Researcher: The target is a YubB ferredoxin-like domain-containing protein from Bacteroidota, possibly just one domain of it: MSEPNSLYVKIKITKEKLDQFFHGKTPPQLPDDNWNAWWDTRKMYSKQALQNIPIYQGESNRHILDEFINDQDFACFEQYDAISQDWIFVSVFFSENYTEILPMLAFLKELAHYQDHDDKGTAIIYDFLWGDGSVMAYLEFSNQQATLKPYTKITEIAPTMLYIANQTLEKAVDSFNRKLEG

The starting design is a 73-residue minibinder: GRVVYLEDLPESARKGMKKIKINTDYPEEYNRAVEQLRRIIEEVPEEDIAESLENFIKRANAYVAMKRAKAAR

Predicted complex (target, then binder):
Amino acid sequence: MSEPNSLYVKIKITKEKLDQFFHGKTPPQLPDDNWNAWWDTRKMYSKQALQNIPIYQGESNRHILDEFINDQDFACFEQYDAISQDWIFVSVFFSENYTEILPMLAFLKELAHYQDHDDKGTAIIYDFLWGDGSVMAYLEFSNQQATLKPYTKITEIAPTMLYIANQTLEKAVDSFNRKLEG
Amino acid sequence: GRVVYLEDLPESARKGMKKIKINTDYPEEYNRAVEQLRRIIEEVPEEDIAESLENFIKRANAYVAMKRAKAAR
């Protein structure tokens, strides 16, 4: 994988709980059954067993996310819709590297604990840019947990979900391109 | 740098497009861009081709611009 994958996140969460998450830190995670089963489905030339889950270092979850947002190279977009209670975050140029992908998945798994029990959501890390159809990760948010699904190709994603993810990332591309123009 | 122009596509694939420009320093990105443009023209329903091409060109140019900005730092 020589090209960065894109990151899409949309979850339902109250603003109060989201702020609680942002003021905290993501604790270390153990490679549980979900992590290990998912890791087994990843294909790479020289894969090693998942022993530790790397965690982003930072003062708070808010500061960690702001490092992505404030760096133009990631082409990020963040929005909270108070009517739907949807938190949306995307990065067009997120990463091709497991050293960055794994801690983002841990960050998002921790965020899931702050949702209400019936709140849902989705996160996807995939090749949006070149369209080769590969999926690095898919998280389903349900029951205050984010579960890694074994998907490896966009054809395994519900078409309406993929459409929404693509449209949201296109907004971030448009914003990035407008900044290039001036 | 390498540039993908509309003229770099087969003539049958150039229908309806006036300008395509993806300027890249890397031959593999050029080849991937040409392949993706061809796929869109061949596989996307005719009524959606123009929108799909425009969206892809935006993505590809954003990526190339990001790589150039990164290399300049």

Where do they meet?

Modeller: The binder's second and third helices lie against the target's loop from Phe128 to Trp130, its Phe93 and its helix from Glu170 to Leu180. The target's acidic Glu3 and Asp73 flank this patch. All structures and outcomes here are computed, not measured, and real binding may differ.

Researcher: Take isoleucine in place of the binder's Ala33, asparagine in place of Arg59 and methionine in place of Ala65. On the target, Ala33 grazes Trp130 and Ala65 meets Leu180, while Arg59 rests on Phe128 and Leu129, hydrogen-bonds to the Phe128 backbone and salt-bridges Glu170. Is this mutant likely to be stickier?

Modeller: No, likely less sticky, so the start remains our working design. No reliable pose emerges. Asparagine may be too short to do arginine's jobs, but any of the mutations could be responsible.

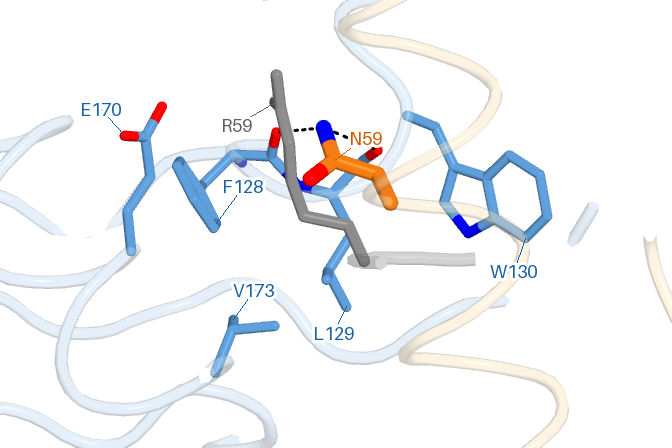
Asparagine in place of Arg59 near the target's Phe128, Leu129 and Glu170, with old side chains gray, new ones orange and target residues blue. Here and below, any dashes link polar atoms that lie close in one sampled model; the discussion ignores those that don't recur across predictions.

Researcher: Next come methionine in place of Gln36, glycine in place of Ala62 and serine in place of Arg73. The originals respectively hydrogen-bond to the target's Trp130 backbone, touch its Phe176 and pair with its Asp73. Would this raise or lower predicted binding?

Modeller: Lower it, most likely, and the binder's placement becomes uncertain. Methionine cannot make that hydrogen bond, serine has no charge and glycine loosens helices, so there are several plausible causes.

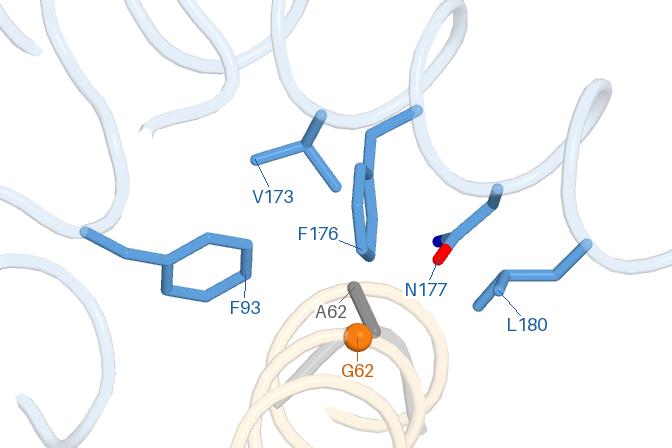
Glycine in place of Ala62, near the target's Phe93, Val173 and Phe176.

Researcher: Consider histidine in place of Arg39, which brushes the target's Gly131, and lysine in place of Arg73, the partner of its Asp73. Is this mutant predicted to bind worse?

Modeller: No, it comes out about equivalent, and the working design stays. Lys73 keeps the salt bridge, suggesting that either positive side chain serves. His39 makes no lasting contact, and the binder's Gln36 loses its hydrogen bond.

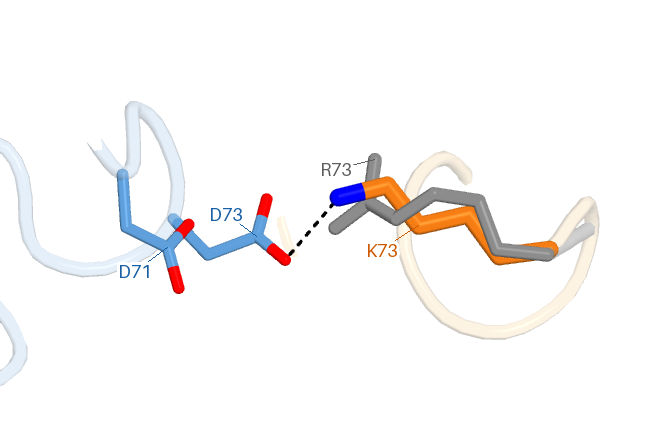
Lysine in place of Arg73, beside the target's Asp71 and Asp73.

Researcher: Now aspartate in place of Glu29, isoleucine in place of Arg32 and leucine in place of Ala62. On the target, Glu29 and Arg32 both touch Trp130, Glu29 sits near the like-charged Glu3, Arg32 salt-bridges Glu3 and Asp127, and Ala62 meets Phe176. How well does this bind?

Modeller: Probably less well than before, with no dependable pose. Lost charge pairing at position 32 or crowding at 62 could explain it.

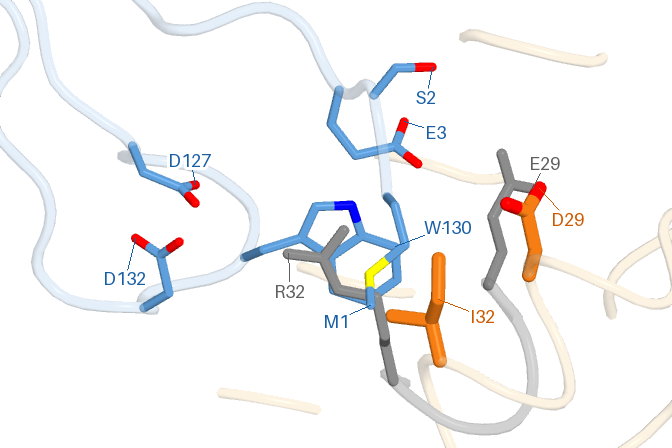
Isoleucine in place of Arg32 and aspartate in place of Glu29, near the target's Glu3, Asp127 and Trp130.

Researcher: The binder's Ala69 has no steady contact with the target. True or false: methionine in place of Ala69 would favor binding.

Modeller: False; predicted binding is essentially unaffected, so it is not adopted. Met69 reaches the target's Gln72, but the binder's Tyr63 slips off the target's Leu129, perhaps cancelling any gain.

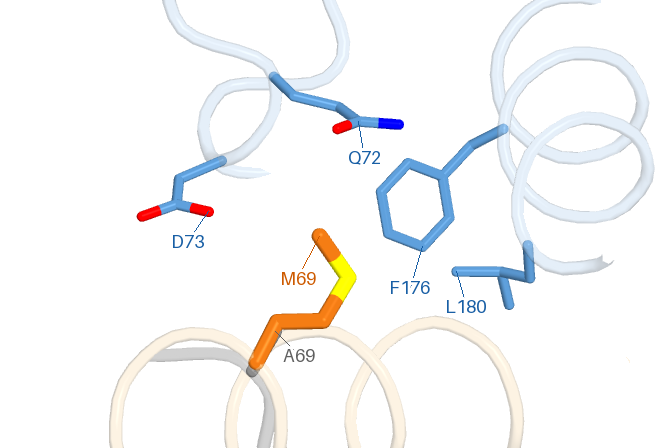
Methionine in place of Ala69, near the target's Gln72, Phe176 and Leu180.

Researcher: What about glutamate in place of Ile22, aspartate in place of Glu28 and glutamate in place of Gln36? Only Gln36 engages the target, lying on Trp130 and bonding to its backbone. Is that likely to be stickier?

Modeller: Yes, likely stickier, and all three mutations enter the working design. Glu36 stays on Trp130 without the hydrogen bond, while Glu22 and Asp28 make no stable contact. The binder's Ile20 gains the target's Trp130, and its Glu29 gains Ser2 and a hydrogen bond to the Glu3 backbone, though its Tyr63 loses Pro4 and Leu129. The benefit may be indirect, and no single mutation can be credited.

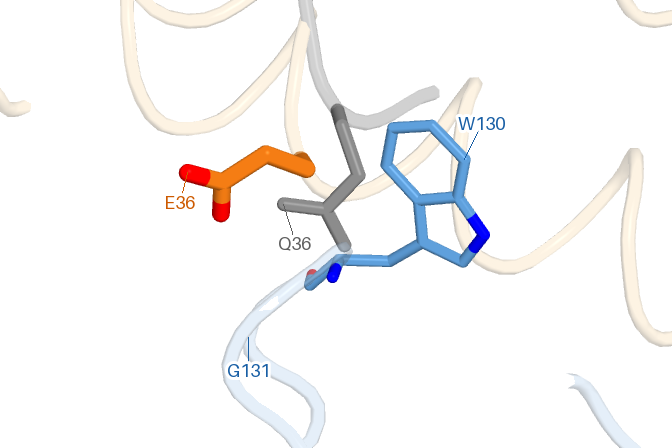
Glutamate in place of Gln36, beside the target's Trp130 and Gly131.

Researcher: Suppose we put leucine in place of Ala62, against the target's Phe176, and glutamate in place of Arg73, which pairs with its Asp73. Would expected binding rise or fall?

Modeller: Fall sharply, most likely, and no convincing complex forms. Glutamate would set one negative charge against another, and leucine may overfill the space alanine occupies.

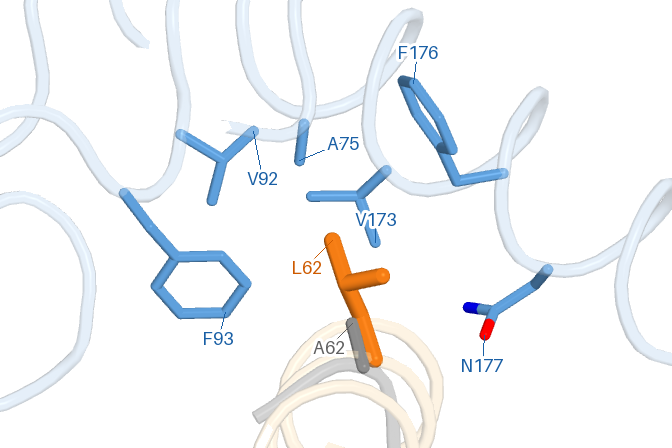
Leucine in place of Ala62, among the target's Phe93, Val173 and Phe176.

Researcher: Take isoleucine in place of Val44, a loop residue without steady target contact, and methionine in place of Ala69, which now grazes the target's Asp73. Is the mutant predicted to bind worse?

Modeller: No, it is predicted to bind better, and both mutations are carried forward. Met69 lies against the target's Gln72 and Phe176, while Ile44 stays off the interface. Extra nonpolar packing may help, but methionine alone was neutral earlier, so Ile44 or the changed background may matter too.

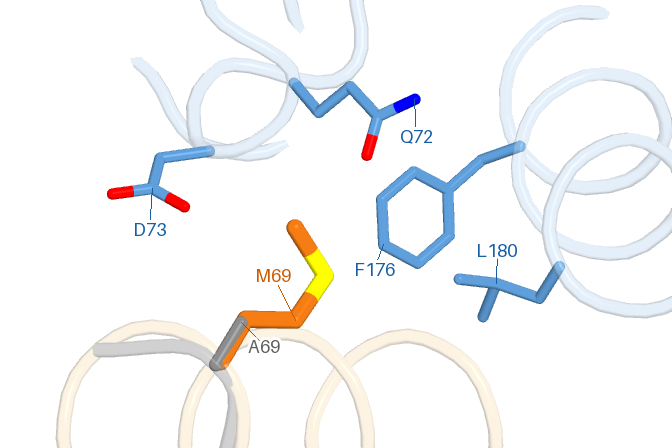
Methionine in place of Ala69, with the target's Gln72, Asp73 and Phe176.

Researcher: Now pair leucine in place of Ala62 with isoleucine in place of Met66. Ala62 touches the target's Phe176, and Met66 its Asp73 and Phe93. How well does that bind?

Modeller: Probably far less well, and the pose is unresolved. Every mutant with Leu62 has fared poorly, which suggests limited room, though it has never appeared alone.

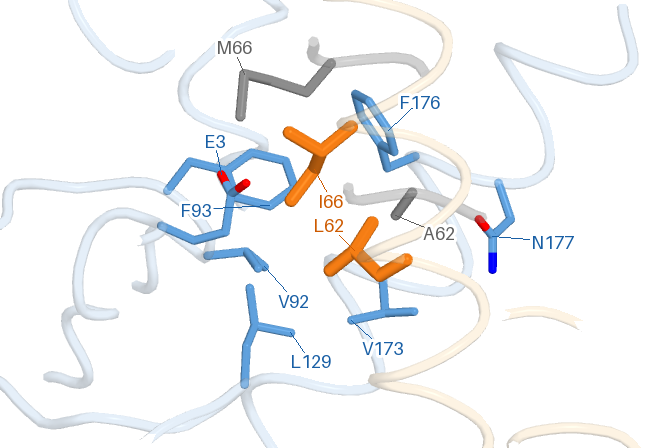
Leucine in place of Ala62 and isoleucine in place of Met66, near the target's Phe93 and Phe176.

Researcher: Consider proline in place of Glu29, arginine in place of Glu54 and isoleucine in place of Met66. Glu29 meets the target's Ser2 and Glu3, Glu54 has no regular partner, and Met66 touches the target's Asp73 and Phe93. True or false: this would favor binding.

Modeller: False; it is predicted to disfavor binding strongly, leaving no trustworthy pose. Proline would remove Glu29's hydrogen bond and might distort the second helix, but the other mutations could contribute.

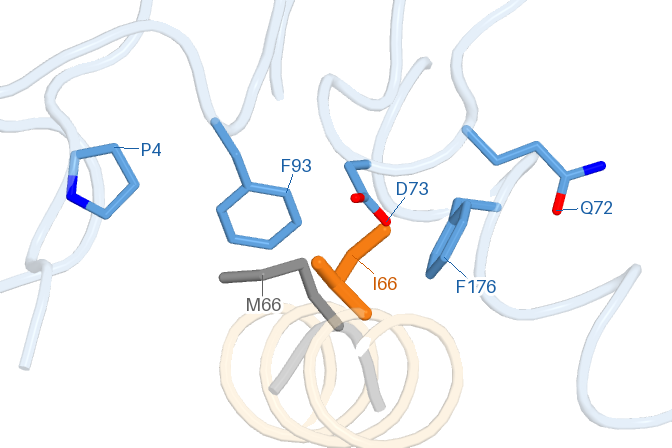
Isoleucine in place of Met66, near the target's Asp73, Phe93 and Phe176.

Researcher: Ser52, in the binder's third helix, makes no lasting contact with the target. Is aspartate in place of Ser52 likely to make the binder stickier?

Modeller: Yes, likely much stickier, and this becomes the working design. Asp52 makes no steady contact either, but the pose shifts. The binder's Val3 now meets the target's Leu162 and Tyr163, and its Tyr5 meets Ile154, while its Ile20 and Glu29 lose the contacts they had gained. The new hydrophobic patch plausibly helps, though the contacts don't explain why aspartate causes the shift.

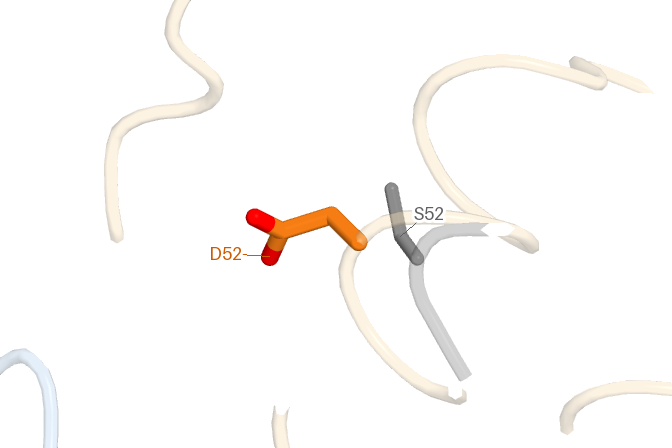
Aspartate in place of Ser52, with no target residue close enough to draw.

Researcher: The binder's Arg59 now rests on the target's Phe128 and Leu129, hydrogen-bonds to both backbones and salt-bridges Glu170. Would lysine in place of Arg59 raise or lower binding?

Modeller: Neither; it would likely leave binding unchanged, and arginine stays. Lysine keeps the packing and the Phe128 hydrogen bond. The Leu129 hydrogen bond and the salt bridge disappear, as does the contact between the binder's Asn55 and the target's Glu170, so these seem dispensable.

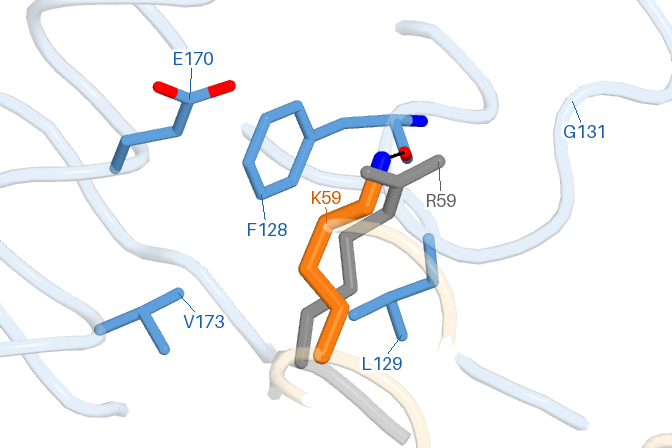
Lysine in place of Arg59, near the target's Phe128, Leu129 and Glu170.

Researcher: And with proline in place of Arg59, that same contact with the target's loop, is predicted binding worse?

Modeller: Yes, far worse in the prediction, and the binder finds no credible position. Proline lacks the reach and hydrogen-bond donor that arginine and lysine share, and it probably kinks the helix too.

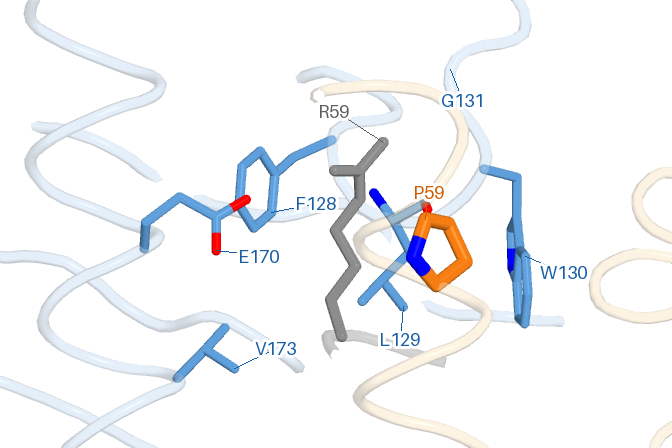
Proline in place of Arg59, overlaid on the working design's pose near the target's Phe128, Leu129 and Glu170.

Researcher: The binder's Glu36 no longer touches the target consistently. With glutamine in place of Glu36, restoring the original, how well does it bind?

Modeller: Probably less well than before. Gln36 also stays clear, while the binder's Met66 loses a contact with the target's Phe176. Glutamate is therefore favored here, though direct contacts don't say why.

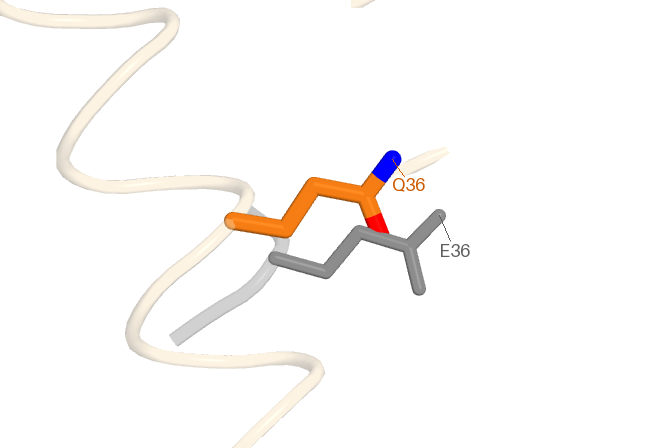
Glutamine in place of Glu36, with no target residue near enough to show.

Researcher: Next are glutamate in place of Gly1, which skims the target's Tyr163, and isoleucine in place of Met66, which touches its Asp73, Phe93 and Phe176. True or false: these would favor binding.

Modeller: False; they are expected to disfavor it. Glu1 settles against Tyr163 and Ile66 keeps the same partners, so the contacts offer no explanation. Branched isoleucine may suit the helix less than methionine, but Glu1 could equally be responsible.

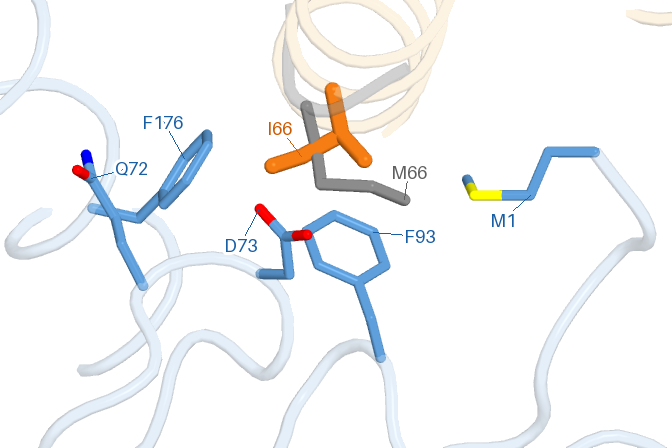
Isoleucine in place of Met66, beside the target's Asp73, Phe93 and Phe176.

Researcher: Take valine in place of Ile44, still off the interface, and alanine in place of Met69, now against the target's Leu180. Is this double reversion likely to be stickier?

Modeller: No, likely much less sticky. Ala69 only grazes the target's Asp73, and the pose shifts. The binder's Val3 and Tyr5 leave their patch, its Ile20 returns to the target's Trp130, its Tyr26 meets Met1, and its Glu29 nears the like-charged Glu3. Ile44, Met69 or both apparently support the working design's pose.

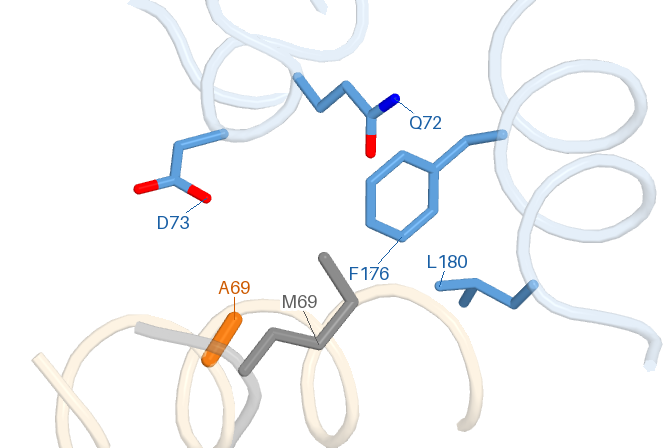
Alanine in place of Met69, near the target's Asp73, Phe176 and Leu180.

Researcher: Consider leucine in place of Lys21, which lies on the target's Trp130, and isoleucine in place of Ala62, against its Phe176. Would predicted binding rise or fall?

Modeller: Fall steeply, most likely. Leu21 touches the target's Met1 and Trp130, and Ile62 touches its Phe93, Val173, Phe176, Asn177 and Leu180, while the binder's Thr24 loses Trp130. Those added contacts may reflect crowding, although Leu21 could share the blame.

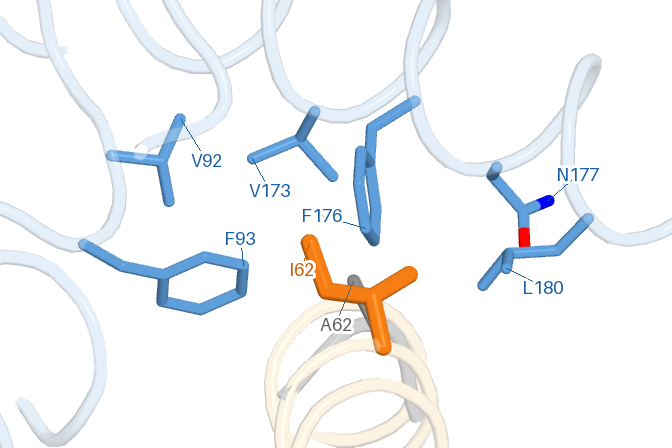
Isoleucine in place of Ala62, among the target's Phe93, Val173, Phe176 and Leu180.

Researcher: Which design is best overall?

Modeller: The one carrying Glu22, Asp28, Glu36, Ile44, Asp52 and Met69. It has a confidently modelled interface and is predicted to bind far better than the start: GRVVYLEDLPESARKGMKKIKENTDYPDEYNRAVEELRRIIEEIPEEDIAEDLENFIKRANAYVAMKRMKAAR

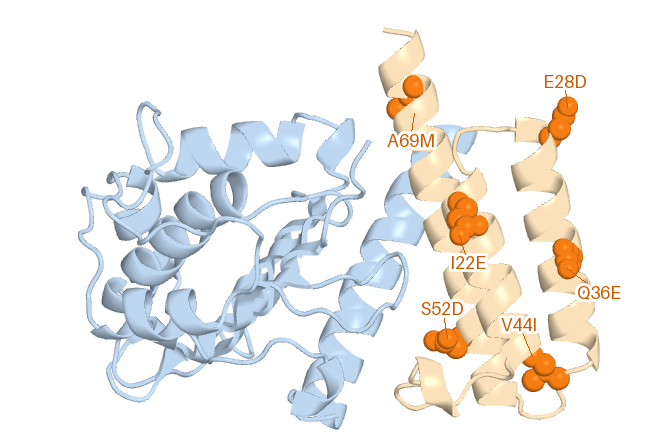
The whole final complex, with the target pale blue, the binder pale orange and side chains that differ from the start as orange spheres.

Researcher: So what does this target want from a binder?

Modeller: The predictions favor covering its Trp130, here with the binder's Lys21, Thr24, Phe56, Ala60 and Tyr63. Along the third helix, they favor a long hydrogen-bond donor at 59, arginine or lysine, small alanine at 62, and methionines at 66 and 69 against the target's Phe93, Phe176 and Leu180. The binder's Lys58 and Arg73 supply positive charges for the target's Asp174 and Asp73, while its Val3 and Tyr5 cover the nonpolar patch around the target's Leu162 and Ile154. Away from direct contact, Asp52 and Glu36 are favored, as is Ile44 alongside Met69.

They disfavor proline at 59. Less certainly, since these came with other mutations, they disfavor bulk or glycine at 62, isoleucine at 66 and losing the positive charge at 73.